# Nanobody design against a CENP-V/GFA domain-containing protein

The target is a CENP-V/GFA domain-containing protein from Desulfuromonadales.

Target sequence: MEGHFTGSCHCGEVAFEINGKVLNVVNCHCSICRKANGGVFSSFAVVPEEIFTVVKGGDSLTRYAMSDKGEKNFCSVCGAPVFNRNKLYPGIAVVPLGCFEEPARLTPQADIFCADRLPWVTPYGGSNCYDQGFDG

Starting nanobody, numbered sequentially along its chain: QVQLQESGGGLVQAGGSLRLSCAASGTIFNINMMGWYRQAPGKEREFVATIFETGIANYADSVKGRFTISRDNAKNTVYLQMNSLKPEDTAVYYCAVFSFYPPMRTYWGQGTQVTVSS

This is the structural model for those sequences.
């Protein structure tokens, strides 16, 4: 999916732009993402960092290490998560779909960490459901 | 299936240079990113450099300015030019290939030894 995308936290203090190709959109069922974001699964756009720019409120982001490898970045004013990074995939940002101005333009293509999926959550549209992360 | 073949490792004196290459063969679809990682004895595997299909590259701070990653998309080959080598660069260097399109796959090479003597 290629284009110009914008988004923000809930309060608007932090805003971002994406100019280019979104590599994938996924639903993540892992327990870390559930607790980090407070949802029963999380939908993310997988984006090269070079095309992802925080255009407003970068000083209002709080960084939290979720694990040895993963970090979350959220708005210090409203608490909304804005993007995550992982040391295993440098140069990649994952951006919650809920932060996008027009999230309907970004359709999830796969479900990952389905081994942790809550039993009453149905994977998107009969899509691919991988028990672990990017390794199928 | 995808197979990765690293080459170019070896023994070199501090301040010297090496050029690593890694050719990907087999059924390869939608490679988004290729890269180099390294693992010294008793340490976790660490990021060195990655390059996207577009040519955009990322470097670990410890190698920035000394190492250059490049790729030849026609040959499905990634290169790492390593200049101004230090003993701290001694490690097994692994080639990696990433597809972030479904069915999202990561492939690793067998590794090539780089040893930098003081």
């Amino acid at each position: 999916m290629e284009g110009h995308f914008t988004g923000s936290c809930h309060c608007g203090e932090v805003a971002f732009e994406i100019n280019g190709k979104v590599l994938n959109v996924v639903n993540c069922h892992c327990s870390i993402c559930r607790k980090a974001n407070g949802g029963v699964f999380s939908s993310f756009a997988v984006v090269p960092e070079e095309i992802f720019t925080v255009v407003k409120g970068g000083d209002s982001l709080t960084r939290y290490a979720m694990s040895d490898k993963g970090e979350k970045n959220f708005c210090s004013v409203c608490g909304a998560p804005v993007f995550n990074r992982n040391k295993l995939y440098p140069g990649i940002a994952v951006v919650p779909l809920g932060c996008f101005e027009e999230p309907a333009r970004l359709t999830p293509q796969a479900d990952i960490f389905c081994a942790d999926r809550l039993p009453w959550v149905t994977p998107y549209g009969g899509s691919n459901c991988y028990d672990q992360g990017f390794d199928g | 299936q995808v197979q990765l073949q690293e080459s170019g490792g070896g023994l070199v004196q501090a301040g010297g240079s090496l050029r690593l290459s890694c050719a990907a063969s087999g059924t390869i679809f939608n490679i988004n990113m290729m890269g180099w990682y390294r693992q010294a004895p008793g340490k976790e595997r660490e990021f060195v450099a990655t390059i996207f299909e577009t040519g955009i590259a990322n470097y670990a701070d410890s190698v920035k300015g000394r190492f250059t990653i490049s790729r030849d998309n026609a040959k499905n080959t990634v290169y790492l030019q390593m200049n101004s080598l230090k003993p701290e660069d001694t490690a097994v260097y692994y080639c990696a290939v990433f597809s972030f399109y479904p069915p999202m796959r990561t492939y690793w090479g067998q590794g090539t030894q780089v040893t930098v003597s003081s």

All structures and binding effects here are computed predictions, not experimental measurements.

## The CDR3 loop

Round 1 puts histidine in place of the binder's Pro103, and predicted binding is essentially unchanged. Proline rests against the target's Tyr130, and histidine adds a hydrogen bond to it. Nearby, the binder gains contacts with the target's Gln109 and Val46, but its Phe100 leaves the target's Tyr89. The starting design remains the current lead.

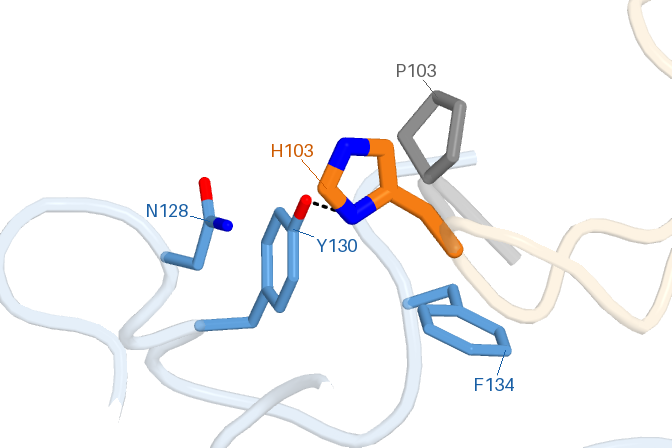
Histidine (orange) in place of Pro103 (gray), with the target's Asn128, Tyr130 and Phe134 in blue. The close-ups each come from a single predicted structure, whose polar contacts are dashed; the text counts only contacts that most of the models share.

With valine in place of Phe100, the round 2 design is expected to be a weaker binder. The original ring lies among the target's Leu23, Tyr89, Ile92 and Phe134, while its backbone hydrogen-bonds to Asn24. Valine is probably too short to span this hydrophobic patch, though the variant has no reliable bound model to confirm that.

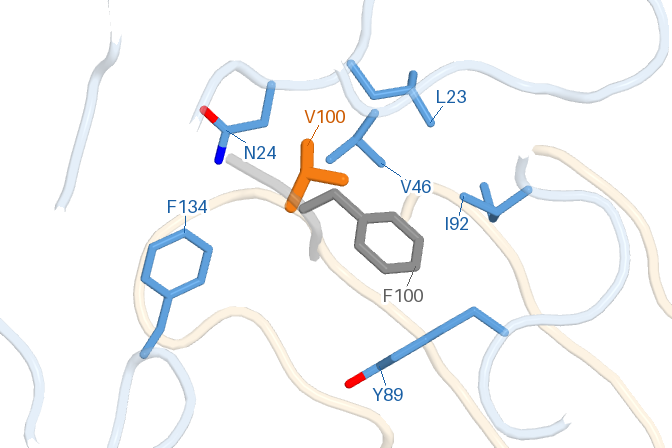
Valine in place of Phe100, with the target's Leu23, Tyr89, Ile92 and Phe134.

Round 3 tries phenylalanine in place of Met104, and the calculation has no clear preference. The ring keeps methionine's contacts with the target's Val26 and Phe134 and also reaches Ala110, Ile112 and Tyr130. Broader contact does not translate into a predicted gain, so methionine stays.

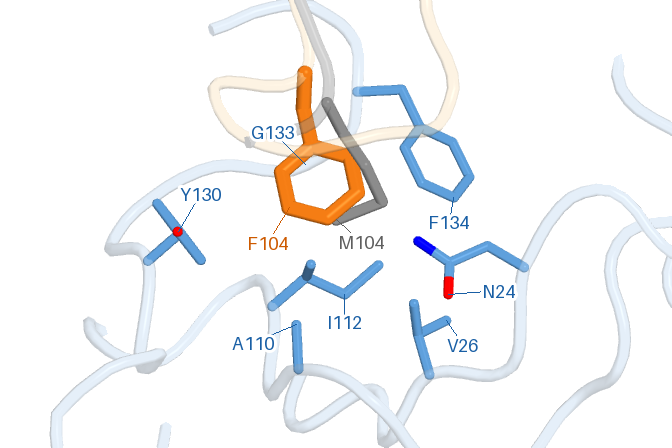
Phenylalanine in place of Met104, with the target's Val26, Ala110, Ile112, Tyr130 and Phe134.

## CDR2 and the CDR3 aromatics

In round 4, with tyrosine in place of Asn58 in CDR2, the modelled interface improves. Asparagine only grazes the target's Gly91, whereas tyrosine lies against both Pro90 and Gly91. A proline ring and the exposed backbone of glycine plausibly offer a good surface for a flat aromatic group. This design becomes the current lead.

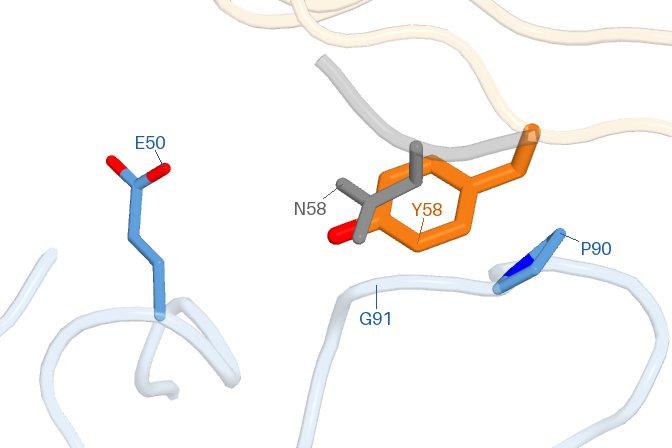
Tyrosine in place of Asn58, with the target's Glu50, Pro90 and Gly91.

Round 5, tyrosine in place of Phe98 in CDR3, is disfavored by the calculation. Phenylalanine sits against the target's Tyr89. The added hydroxyl may lack room or a polar partner, but the variant's placement on the target is too uncertain to tell.

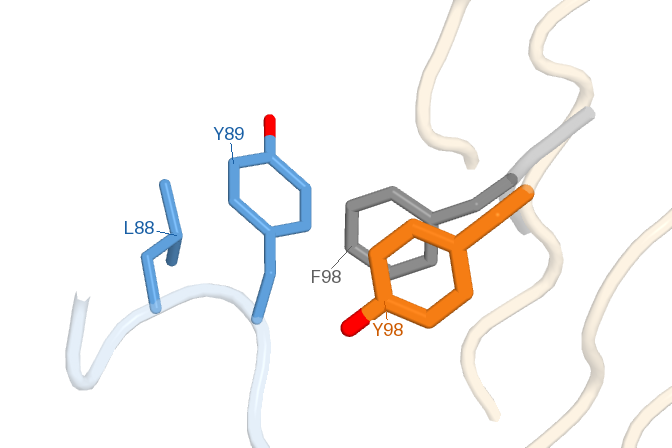
Tyrosine in place of Phe98, with the target's Leu88 and Tyr89.

Round 6 puts leucine in place of Phe100, and the modelled interface deteriorates. In the current lead, the ring touches the target's Leu23, Val46, Tyr89, Ile92 and Phe134. Leucine yields no trustworthy arrangement of the complex, which suggests that hydrophobicity is insufficient without the ring's size and shape.

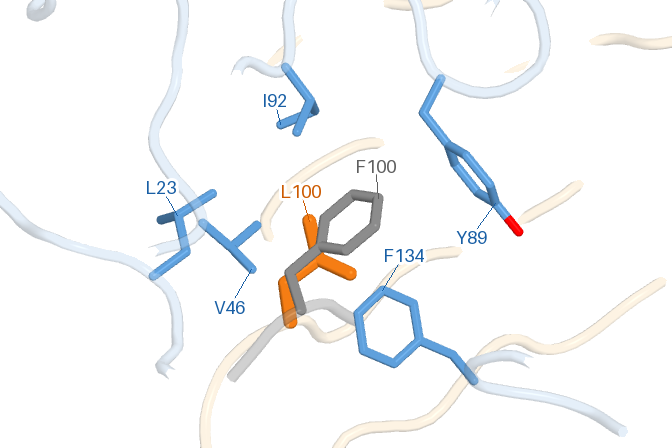
Leucine in place of Phe100, with the target's Leu23, Val46, Tyr89, Ile92 and Phe134.

Tyrosine in place of Ile56, the CDR2 change of round 7, leaves predicted binding about level. Either side chain leans on the target's Glu50, and the larger one finds no new partner. Isoleucine is kept.

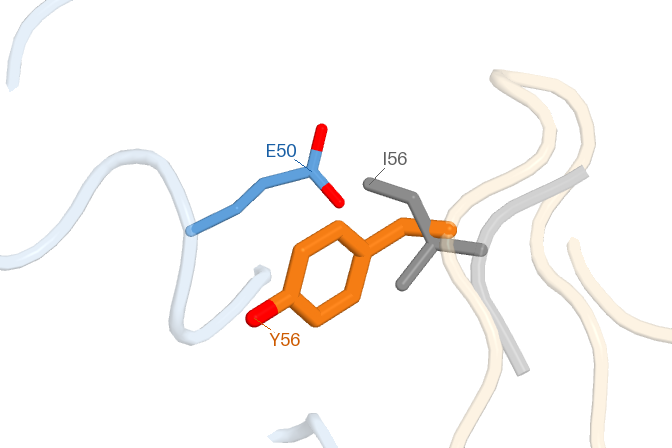
Tyrosine in place of Ile56, with the target's Glu50.

## Around the target's Phe134, Ile92 and Leu23

Round 8 tries methionine in place of Thr106 in CDR3, with little effect on expected binding. Threonine touches the target's Asp135, while methionine reaches Tyr89 and forms a backbone-to-backbone hydrogen bond with Phe134. Other binder residues gain contacts with the target's Tyr130 and Phe134, but lose them with Tyr89, Lys21 and Leu23. These shifts may cancel out, and the change is not kept.

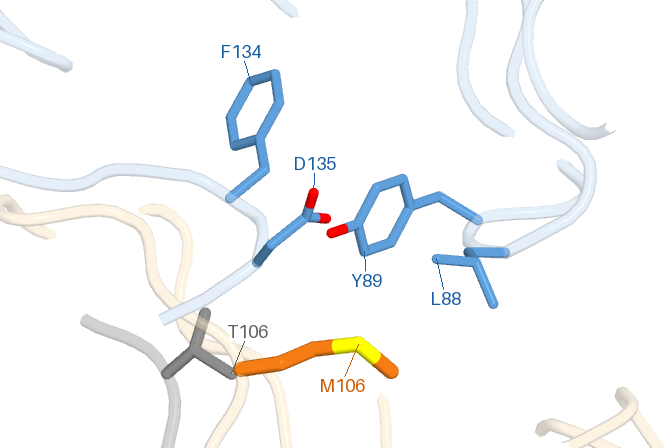
Methionine in place of Thr106, with the target's Tyr89, Phe134 and Asp135.

Glutamine in place of Met104, in round 9, is neither favored nor disfavored. It stays against the target's Phe134 and trades methionine's contact with Val26 for a hydrogen bond to Asn24. The site appears to tolerate a polar side chain of similar length. The current lead stands.

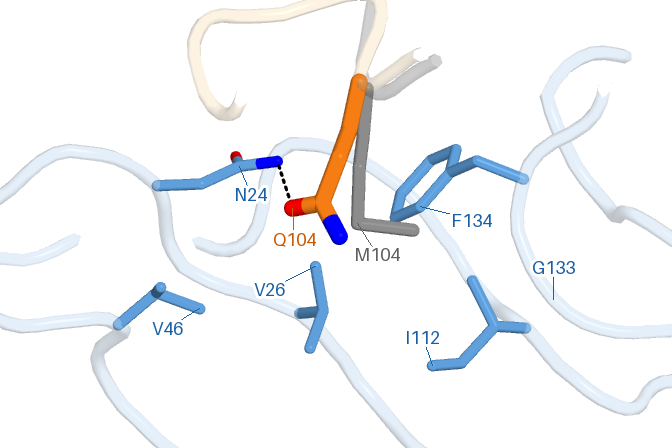
Glutamine in place of Met104, with the target's Asn24, Val26 and Phe134.

Round 10 puts tyrosine in place of Phe52 in CDR2, and predicted binding holds steady. The ring still meets the target's Ile92 and now hydrogen-bonds to the backbone of Pro90, but no longer rests on Gly91. The binder's Pro102 also loses contact with the target's Asn24. Phenylalanine stays.

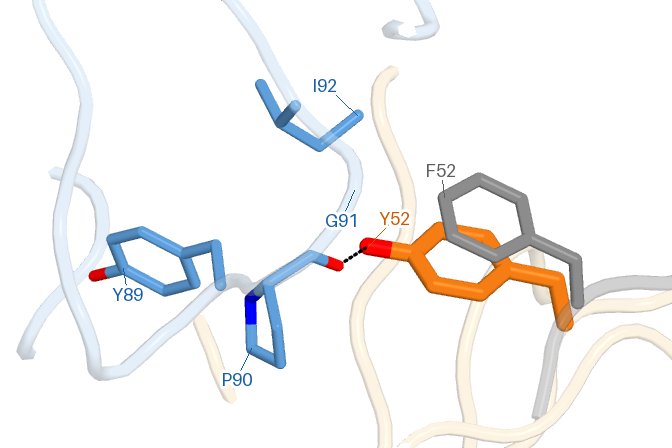
Tyrosine in place of Phe52, with the target's Pro90, Gly91 and Ile92.

With isoleucine in place of Tyr101 in CDR3, the round 11 design is expected to be a weaker binder. Tyrosine lies along the target's Lys21 and Leu23, which isoleucine hardly reaches, probably because it is shorter. The binder also loses a salt bridge from its framework Glu44 to the target's Lys69, and the contact of its Pro102 with the target's Asn24.

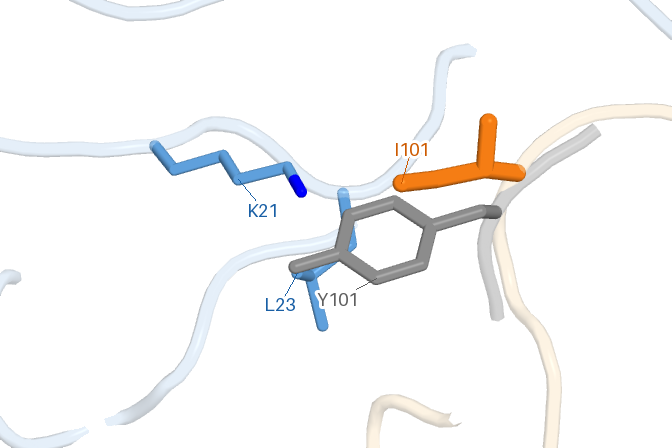
Isoleucine in place of Tyr101, with the target's Lys21 and Leu23.

Round 12, asparagine in place of Phe100, is strongly disfavored by the calculation. No dependable bound structure emerges. A likely reason is that a small amide, costly to remove from water, cannot replace a ring set among the target's Leu23, Val46, Tyr89, Ile92 and Phe134.

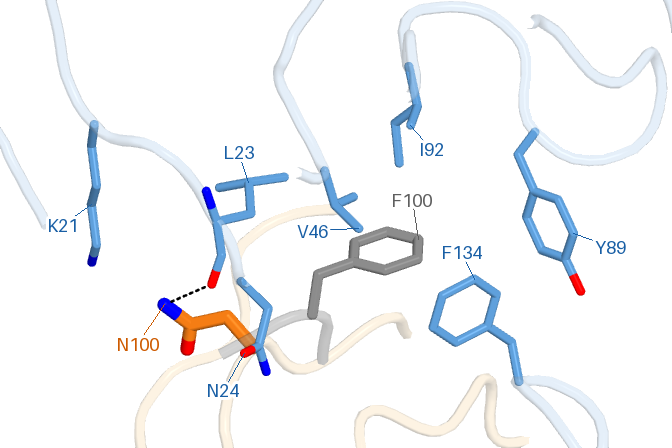
Asparagine in place of Phe100, with the target's Leu23, Val46, Tyr89, Ile92 and Phe134.

Round 13 tries alanine in place of Thr106, and the modelled interface improves greatly. The residue's contact shifts from the target's Asp135 to Phe134, which the binder's Phe98 now touches too. The target's Asp135 instead meets the binder's Arg105 and forms a backbone-to-backbone hydrogen bond with the binder's Met104. The smaller side chain may let CDR3 settle closer than threonine or methionine allows. Ala106 joins Tyr58 in the current lead.

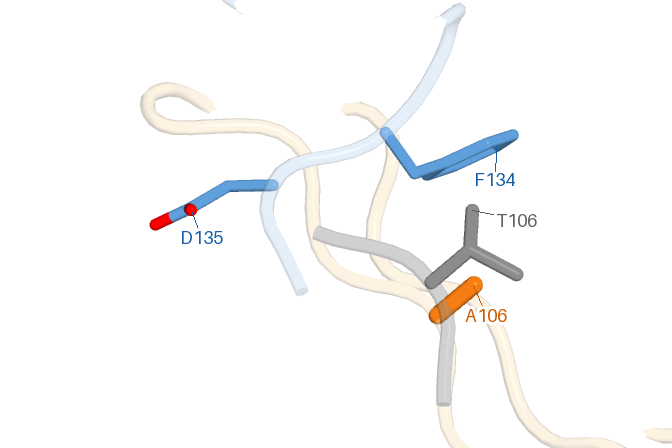
Alanine in place of Thr106, with the target's Phe134 and Asp135.

Leucine in place of Phe52, in round 14, makes little difference to the prediction. Where the ring rests on the target's Gly91 and Ile92, leucine merely brushes Glu50, Pro90 and Gly91. The binder's Met33 picks up the Ile92 contact, perhaps compensating, while its Arg105 loses both packing and a salt bridge with the target's Asp135. The change is set aside.

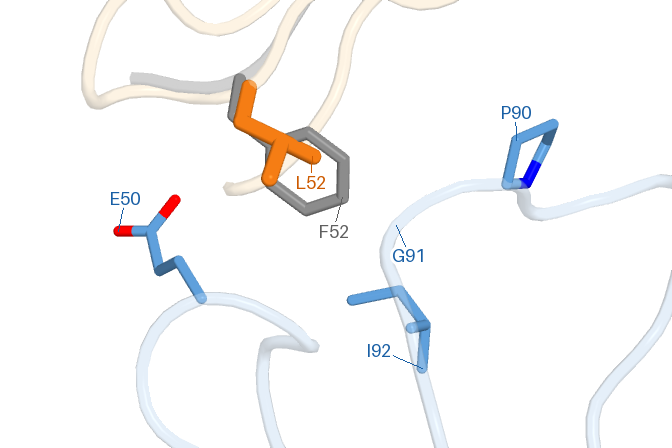
Leucine in place of Phe52, with the target's Glu50, Pro90, Gly91 and Ile92.

In round 15, with proline in place of Phe100, the modelled interface deteriorates sharply. Proline lacks both the broad ring that covers the hydrophobic patch and a backbone NH, so it may also upset the hydrogen bond to the target's Asn24. This remains an inference, since the variant cannot be placed reliably.

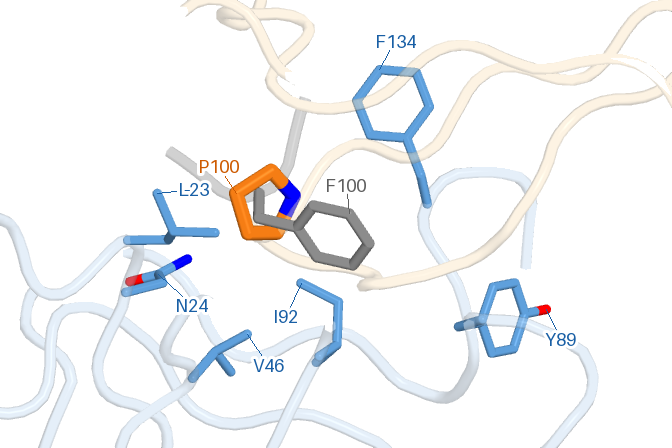
Proline in place of Phe100, with the target's Leu23, Asn24, Tyr89, Ile92 and Phe134.

Round 16 puts serine in place of Met104 and is disfavored by the calculation. Serine still touches the target's Phe134 and hydrogen-bonds to Asn24, but the backbone bond to Asp135 disappears. The binder's Phe98 and Phe100 also lose contact with the target's Phe134, and its Arg105 stops packing against Asp135. Since phenylalanine and glutamine are tolerated in earlier leads, bulk here may help support the loop.

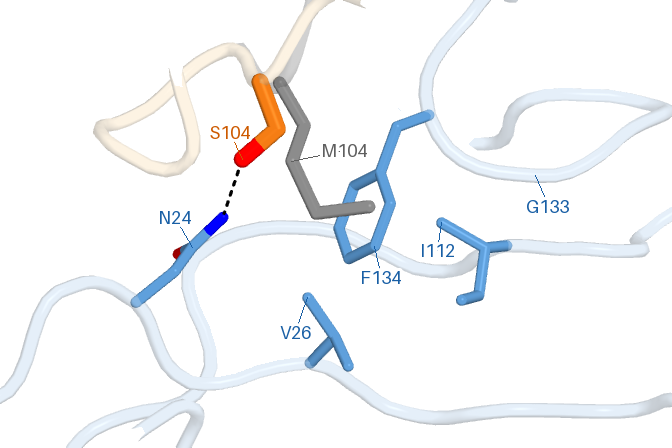
Serine in place of Met104, with the target's Asn24, Val26 and Phe134.

## CDR1 and CDR3 beside the target's Leu23

With tyrosine in place of Asn32 in CDR1, the round 17 design is expected to be a stronger binder. Asparagine makes only glancing contact with the target's Leu23, while tyrosine lies against Leu23, Pro48 and Ile92. The ring probably extends coverage of the nonpolar surface that the binder's Phe100 already uses. The change enters the current lead.

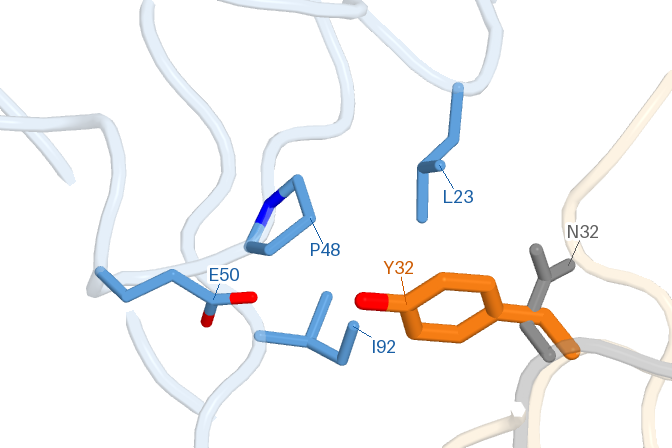
Tyrosine in place of Asn32, with the target's Leu23, Pro48, Glu50 and Ile92.

Round 18 tries methionine in place of Tyr101, and the modelled interface deteriorates severely. Packing against the target's Lys21 and Leu23 gives way to a faint contact with Asn24. Together with the isoleucine result, this suggests that aliphatic chains cannot match tyrosine's broad face here. Tyrosine is kept.

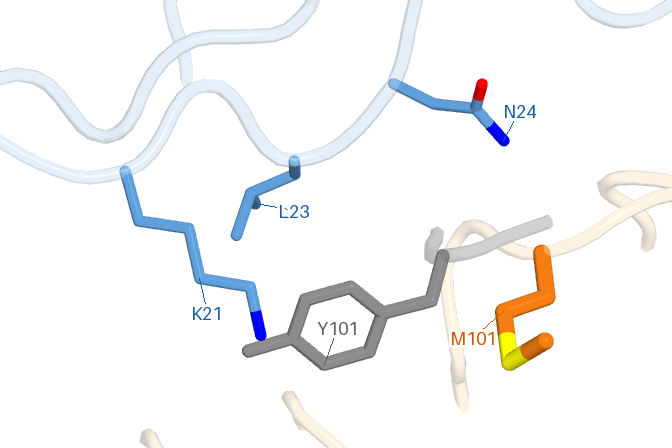
Methionine in place of Tyr101, with the target's Lys21, Leu23 and Asn24.

## The whole interface

The best design carries tyrosine in place of Asn32, tyrosine in place of Asn58 and alanine in place of Thr106. Its interface is modelled with confidence, and it is expected to be a much stronger binder than the starting nanobody.

Final sequence: QVQLQESGGGLVQAGGSLRLSCAASGTIFNIYMMGWYRQAPGKEREFVATIFETGIAYYADSVKGRFTISRDNAKNTVYLQMNSLKPEDTAVYYCAVFSFYPPMRAYWGQGTQVTVSS

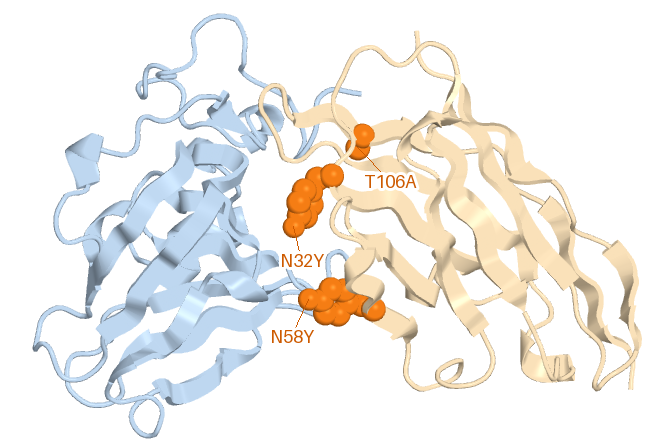
The final complex, with the target in pale blue, the binder in pale orange and the changed side chains as orange spheres.

The predictions favor aromatic coverage of the target's nonpolar surface. The binder's Phe100 occupies the patch formed by Leu23, Tyr89, Ile92 and Phe134. Around it, Phe98 meets the target's Tyr89 and Phe134, Tyr101 its Lys21 and Leu23, Tyr32 its Leu23, Pro48 and Ile92, and Tyr58 its Pro90 and Gly91. Beside the target's Phe134 and Asp135, the calculation prefers a small alanine at binder position 106 and a sizeable side chain, polar or not, at 104.

The predictions argue against valine, leucine, asparagine or proline at binder position 100, aliphatic replacements at 101, an added hydroxyl at 98 and serine at 104. The changes tried at 52, 56 and 103 make little difference, and an extra contact or hydrogen bond does not by itself mean stronger predicted binding.